Mutating a nanobody against elongation factor 1-beta

The target is elongation factor 1-beta from a Candidatus Woesearchaeota archaeon: MGFAVVTLKVMPSSPDTNLEELEIKVKEEITKFAGDGETKTEIKPVAFGLNSLNIIFVMDETKGSPDPVAEIVDKFEEVNSAEISDVRRALG

The starting binder is a nanobody, numbered sequentially rather than by an antibody scheme: QVQLVESGGGLVQPGRSLRLSCAASGYTLSISLVAWYRQAPGKQRELVASIQTHSPPKYADSVKGRFTISRDNGKNTVYLQMNSLKPEDTAVYYCNVIIDDYWGQGTQVTVSS

The two are predicted to dock like this:
Amino acid sequence: MGFAVVTLKVMPSSPDTNLEELEIKVKEEITKFAGDGETKTEIKPVAFGLNSLNIIFVMDETKGSPDPVAEIVDKFEEVNSAEISDVRRALG
Amino acid sequence: QVQLVESGGGLVQPGRSLRLSCAASGYTLSISLVAWYRQAPGKQRELVASIQTHSPPKYADSVKGRFTISRDNGKNTVYLQMNSLKPEDTAVYYCNVIIDDYWGQGTQVTVSS
């Protein structure tokens, strides 16, 4: 029995991208993968008006790699790139 | 400022029960993935039980049927009801909020004749 705590880092394609709407779309993909659970969203400045959308979620370790979620989100029109930036085992 | 405080530990005989509490301030437990861990002397910390929204609680095999995790959202508190206690349940029990990795200081449970 164990959990992984995963950070999905999403770089929007434009400073004009509506991050609230993007967050909703990204969370839908996370829910399809990891189920309906707790998430935490952090918006971090990157450069010159552009912010990254960082969504932290929990997944069962037995579900395998979270990479497919990043691959799907990476193809969104409003997304320049998406990647798994951190994976931590919940035991500490 | 987040604080988790465990309580309810003690010295009890085998077969008895204890109820542990994890009370939070500065953090809302009702929507969080909360876990109880334990660490016995000379052993690694292990996951005992977890509770989250929209899913049944999960338990380590060694405690299934004896331990129950629950929460009281009005008191911002998570509980671990420990029935049919055994000497091998002797450990320091810790409350943990998984995503933000906050820990309490722990509460000692000792099961001994």

The site combines target strand residues, including Phe3, Lys40, Val58 and Arg88, with loop residues such as Asp36, Glu38 and Leu91. The binder meets them with its three CDR loops and part of its framework. All structures and binding changes here are computed, not measured. Each mutant is built on the reference, the best binder so far, and compared with it.

Problem: Is binding lost with p.Ile98Phe?

Solution: Yes, predicted binding declines. In CDR3, Ile98 rests against target Ala90 and makes a backbone hydrogen bond to target Arg88. The mutant has no reliable pose, but the ring may be too bulky here.

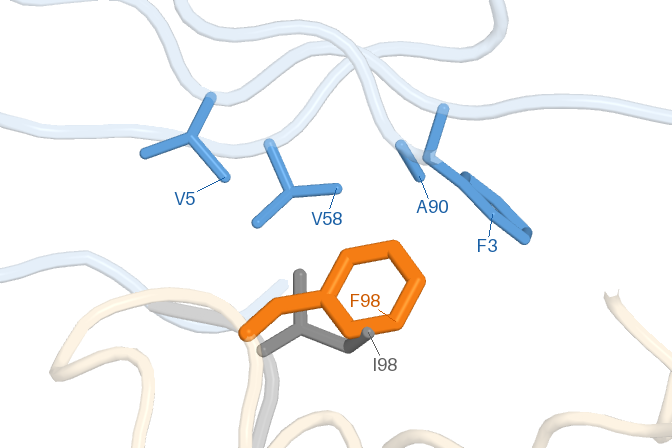
Position 98 with p.Ile98Phe near target Phe3, Val5, Val58 and Ala90, with the old side chain gray, the new one orange and target residues blue. The close-ups each come from a single predicted structure, whose polar contacts are dashed; the discussion ignores those that don't recur across predictions.

Problem: Were the binder to carry p.Ile31Val, p.Leu33Val, p.Tyr59Leu and p.Ile99Thr, how would it fare?

Solution: Likely far worse, with no dependable pose. Leu33 in CDR1 covers target Phe3 and Val58, while Ile99 in CDR3 lies along target Glu38 to Lys40 and Val58. Shrinking both may cost hydrophobic contact. The other two positions only graze the target.

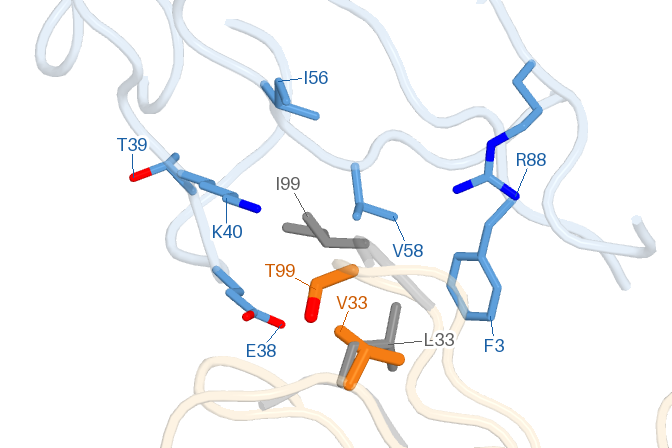
Mutations p.Ile99Thr and p.Leu33Val, overlaid on the reference pose, near target Phe3, Glu38, Lys40 and Val58.

Problem: Do p.Leu33Trp, p.Thr53Asn, p.Lys58Val and p.Asp100Gln make a better or a worse binder?

Solution: A far worse one, by prediction. Binder Lys58 and Asp100 form salt bridges with target Asp60 and Lys40, which neutral replacements cannot keep, and tryptophan may crowd position 33. Without a trustworthy pose, the cause stays open.

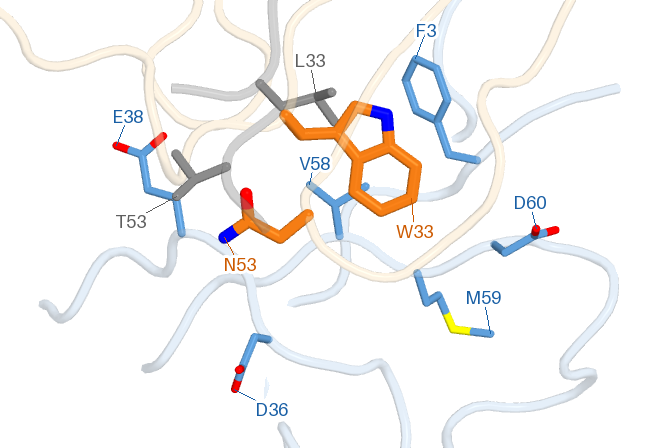
Mutations p.Leu33Trp and p.Thr53Asn near target Phe3, Asp36, Glu38 and Val58.

Problem: Does binding suffer with p.Ser50Gly and p.Ile98Leu?

Solution: Yes, it is expected to weaken, and the pose is uncertain. Glycine removes the CDR2 side chain that touches target Phe3, while leucine changes the branching beside target Ala90. Either could matter.

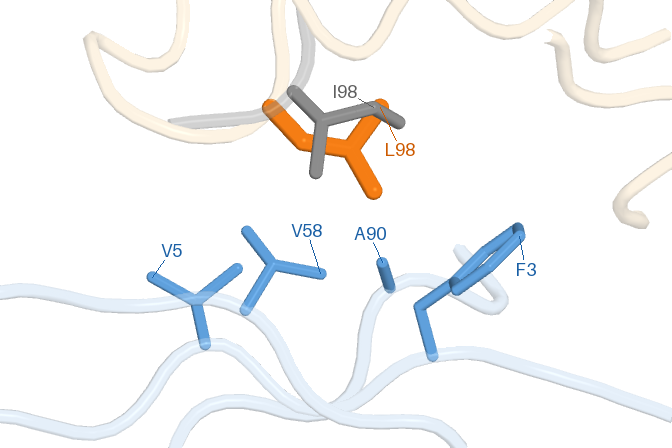
Mutation p.Ile98Leu near target Phe3, Val5, Val58 and Ala90.

Problem: How would a mutant with p.Gln52Leu, p.His54Tyr and p.Ile99Leu compare?

Solution: Likely far worse, with no convincing pose. In CDR2, Gln52 skims target Phe3 and Gly37, and His54 leans on target Asp36. Ile99 touches more of the target, so its exact shape may matter, though this mutant cannot isolate it.

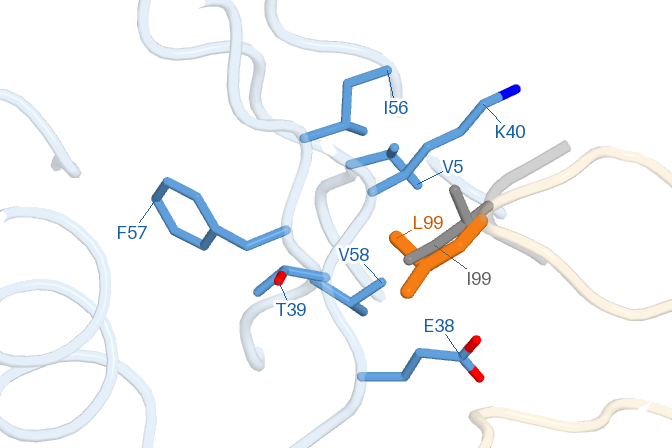
Mutation p.Ile99Leu near target Glu38, Thr39, Lys40, Ile56 and Val58.

Problem: Is the binder better or worse with p.Asp101Asn?

Solution: Better, by prediction, and this becomes the reference. Asp101 in CDR3 forms a salt bridge with target Arg88; asparagine gives it up but stays against the arginine. The contacts do not explain the gain, though a neutral amide may cost less to shield from water.

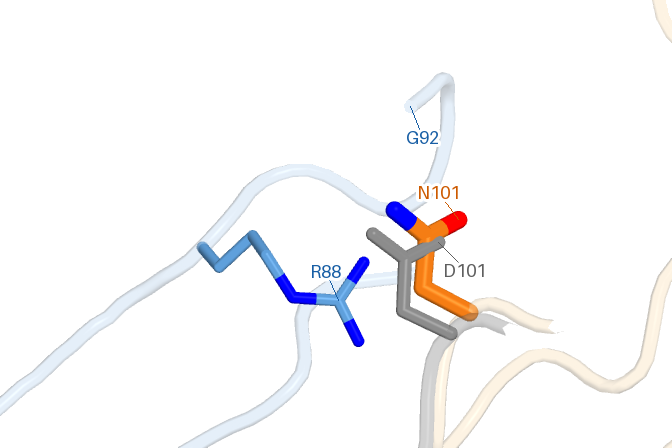
Mutation p.Asp101Asn near target Arg88 and Gly92.

Problem: Is binding lost with p.Tyr59Met?

Solution: No, predicted binding is about the same, and the reference stays. Both side chains only brush target Met1, so this CDR2 position probably contributes little.

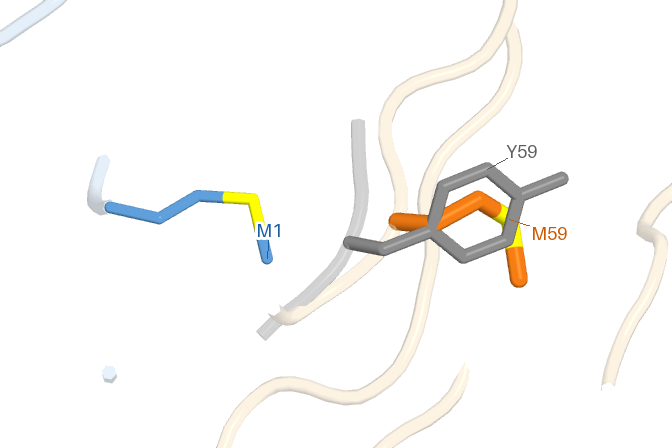
Mutation p.Tyr59Met beside target Met1.

Problem: Were the binder to carry p.Ile99His and p.Asp100Tyr, how would it fare?

Solution: Likely far worse. His99 keeps isoleucine's contacts and adds a hydrogen bond to the backbone of target Glu38. Tyr100 reaches target Ile56 but sacrifices the salt bridge to target Lys40, and binder Leu33 loses target Phe3. New hydrogen bonds apparently cannot offset those losses or a polar ring against hydrophobic residues.

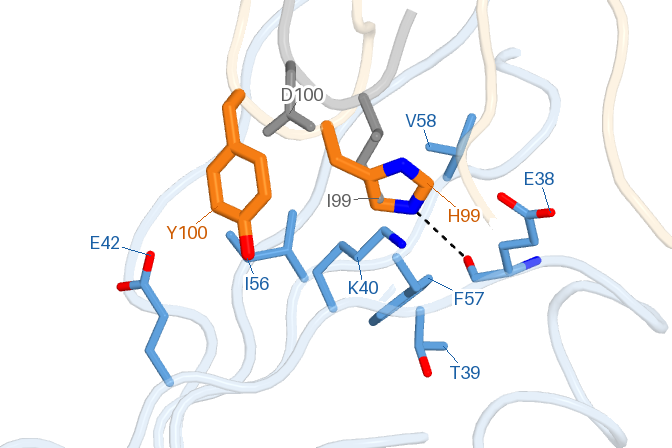
Mutations p.Ile99His and p.Asp100Tyr near target Glu38, Lys40, Ile56 and Val58.

Problem: Do p.Ile31Asp, p.His54Tyr, p.Ile98Thr and p.Asp100Glu make a better or a worse binder?

Solution: A better one, as modelled, and all four carry forward. Thr98, smaller than isoleucine but similarly branched, keeps the backbone bond to target Arg88 and touches target Val58 in place of Ala90. Glu100 preserves the salt bridge to target Lys40. Asp31 and Tyr54 merely skim target Glu38 and Asp36, respectively. No single mutation can take the credit.

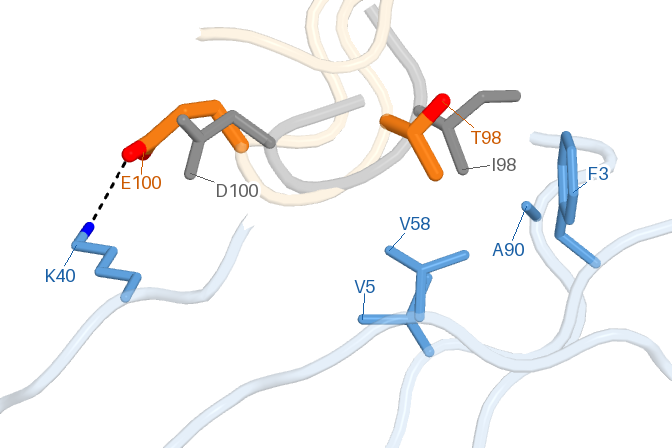
Mutations p.Ile98Thr and p.Asp100Glu near target Phe3, Lys40, Val58 and Ala90.

Problem: Does binding suffer with p.Thr98Asp, p.Ile99Tyr and p.Glu100Gln?

Solution: Yes, predicted binding falls sharply, and no firm pose emerges. Plausible costs are a charge beside target Val58, a large ring in isoleucine's place, and loss of the acid that pairs with target Lys40.

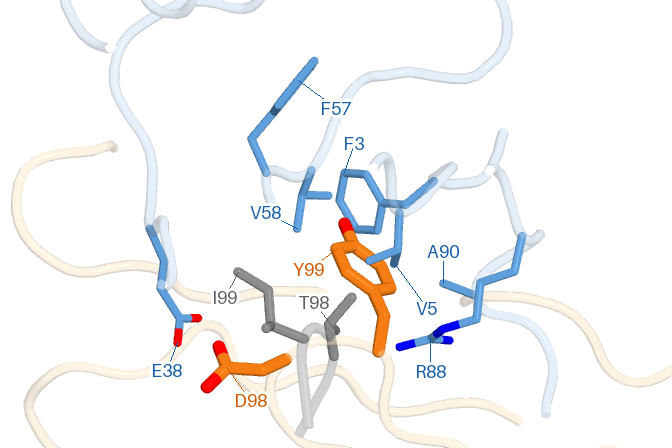
Mutations p.Ile99Tyr and p.Thr98Asp, overlaid on the reference pose, near target Phe3, Glu38, Val58 and Arg88.

Problem: How would a mutant with p.Leu33Arg, p.Ser55Arg and p.Tyr59Phe compare?

Solution: Likely far worse, without a reliable pose. Binder positions 55 and 59 are peripheral, so suspicion falls on Arg33, a long, charged side chain where leucine covers target Phe3 and Val58.

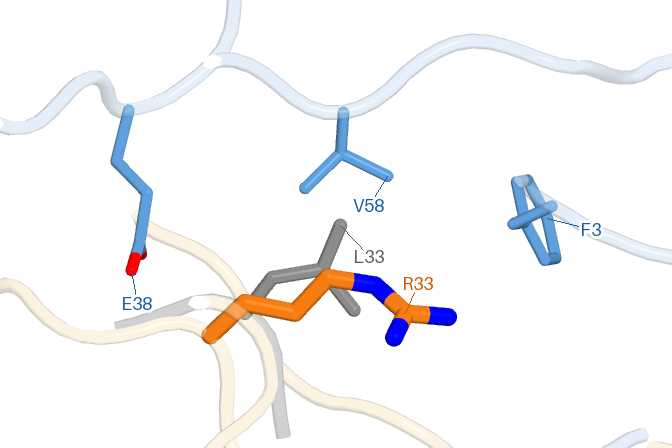
Mutation p.Leu33Arg near target Phe3, Glu38 and Val58.

Problem: Is the binder better or worse with p.Ser55Lys?

Solution: Neither; predicted binding stays comparable, and the reference is unchanged. In CDR2, serine grazes target Asp36. Lysine grazes both it and target Ala34 but forms no salt bridge, despite the opposite charge.

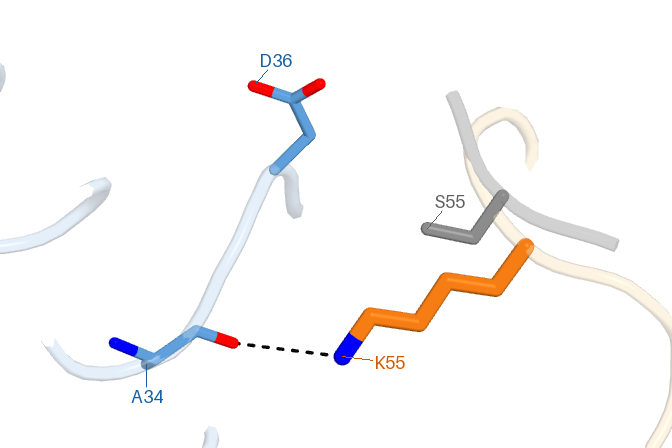
Mutation p.Ser55Lys near target Ala34 and Asp36.

Problem: Is binding lost with p.Ser30Ala, p.Ser55Lys and p.Lys58Glu?

Solution: No, a gain is predicted, and this is the new reference. Position 30 in CDR1 has no lasting target contact before or after, and Lys55 made little difference alone. Glu58 in CDR2 gives up lysine's salt bridge to target Asp60 and only brushes target Met1 and Phe3. That bridge looks dispensable, but the contacts leave the gain unexplained.

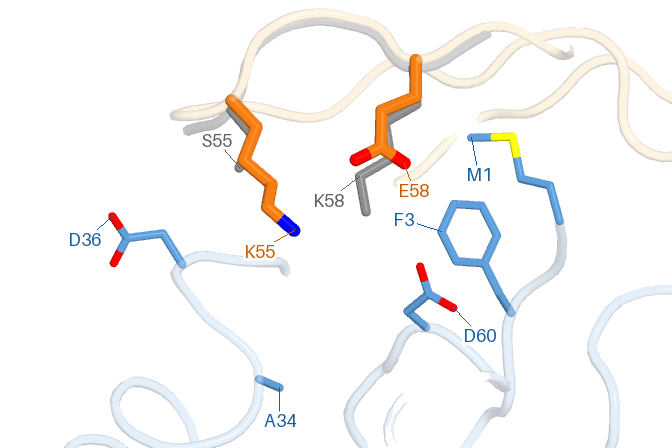
Mutations p.Lys58Glu and p.Ser55Lys near target Met1, Phe3, Asp36 and Asp60.

Problem: Were the binder to carry p.Gln52Asp and p.Glu100Asp, how would it fare?

Solution: Likely better, and both join the reference. Where glutamine hardly reaches target Gly37 and Glu38, Asp52 settles against them and hydrogen bonds to the Glu38 backbone. Asp100 restores the starting residue and keeps its salt bridge, while binder Arg45 gains contact with target Leu91. The new hydrogen bond is a plausible contributor.

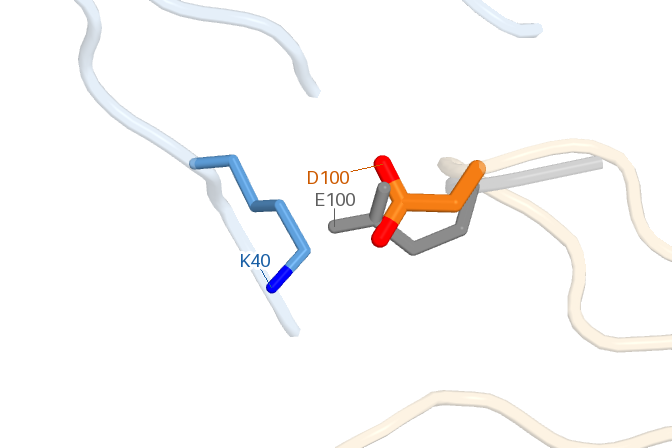
Mutation p.Glu100Asp beside target Lys40.

Problem: Do p.Leu33Tyr and p.Tyr54Lys make a better or a worse binder?

Solution: A far worse one, by prediction. Tyr33 keeps leucine's partners, though perhaps with a poorer fit. In the reference, Tyr54 now spreads over target Asp36, Gly37 and Glu38; lysine gains a salt bridge to Asp36 but leaves the other two. One ion pair may be a poor trade for that coverage.

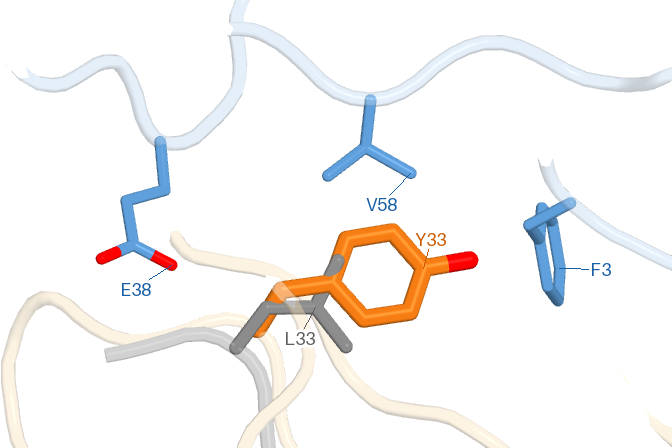
Mutation p.Leu33Tyr near target Phe3, Glu38 and Val58.

Problem: Does binding suffer with p.Ser32Pro, p.Leu33Ile, p.Thr98Ser and p.Ile99Leu?

Solution: Yes, a steep decline is predicted, with no dependable pose. Binder positions 33, 98 and 99 all touch target Val58, so even conservative swaps may together spoil the fit. Proline could also distort CDR1.

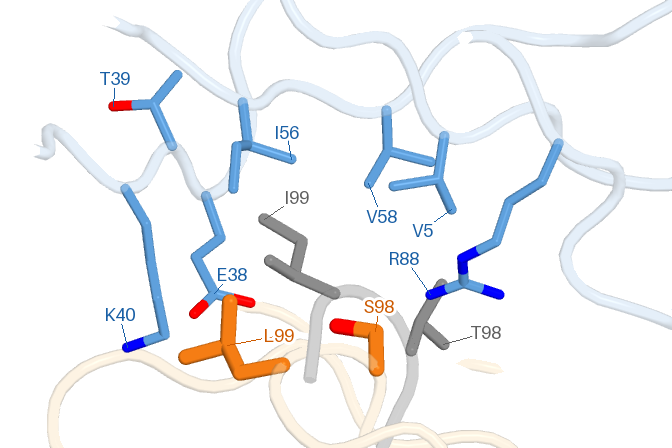
Mutations p.Ile99Leu and p.Thr98Ser, overlaid on the reference pose, near target Glu38, Lys40, Val58 and Arg88.

Problem: How would a mutant with p.Asp52Lys compare?

Solution: Likely far worse. Lysine might seem to suit an acidic loop, yet it makes no lasting target contact. The hydrogen bond to the target Glu38 backbone disappears, and binder Tyr54 loses its hold on target Asp36 and Gly37. A short hydrogen bond acceptor appears to matter more here than opposite charge.

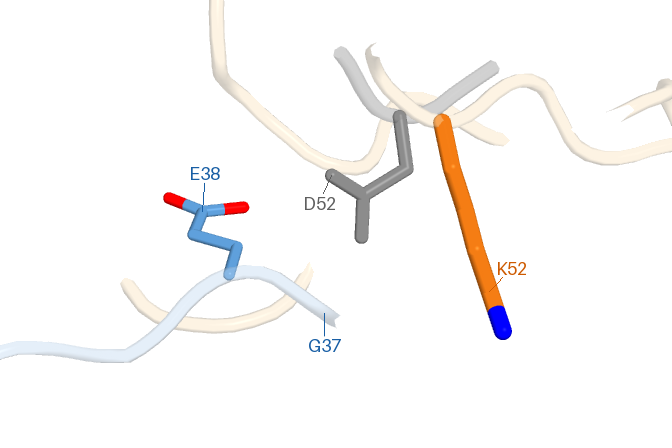
Mutation p.Asp52Lys near target Gly37 and Glu38.

The best design is the reference reached with p.Gln52Asp and p.Glu100Asp, which has a confidently modelled interface and is predicted to bind far better than the start: QVQLVESGGGLVQPGRSLRLSCAASGYTLADSLVAWYRQAPGKQRELVASIDTYKPPEYADSVKGRFTISRDNGKNTVYLQMNSLKPEDTAVYYCNVTIDNYWGQGTQVTVSS

It differs from the start by p.Ser30Ala, p.Ile31Asp, p.Gln52Asp, p.His54Tyr, p.Ser55Lys, p.Lys58Glu, p.Ile98Thr and p.Asp101Asn.

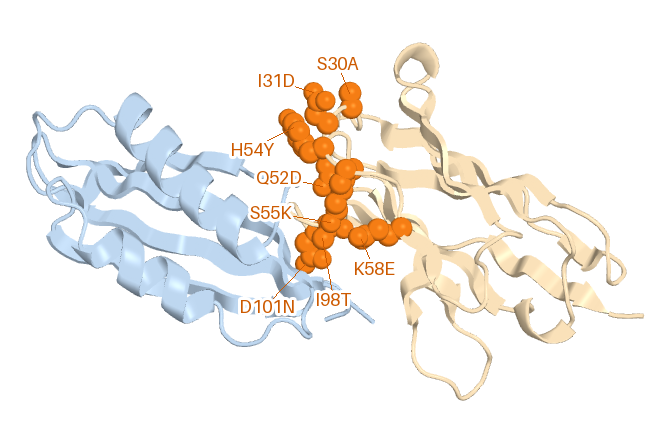
The final complex, with the target pale blue, the binder pale orange and side chains that differ from the start as orange spheres.

The predictions favor a binder with medium-sized aliphatic side chains at the center: Leu33 on target Phe3 and Val58, and Ile99 along target Glu38 to Lys40, Ile56 and Val58. Every mutant altering either scores far worse in prediction, though always alongside other mutations. Compact Thr98 sits beside them, with positions 98 and 99 making backbone hydrogen bonds to target Arg88. Framework residues add cover, Leu47 on target Phe3 and Tyr37, Arg45 and Trp103 on target Leu91.

Around this center, the predictions favor an acid at 100 for target Lys40, neutral Asn101 against target Arg88, and Asp52 and Tyr54 on the target loop from Asp36 to Glu38. Binder positions 55 and 59 look tolerant. They argue against a bulky ring at 98, lysine at 52, and choosing residues by opposite charge alone.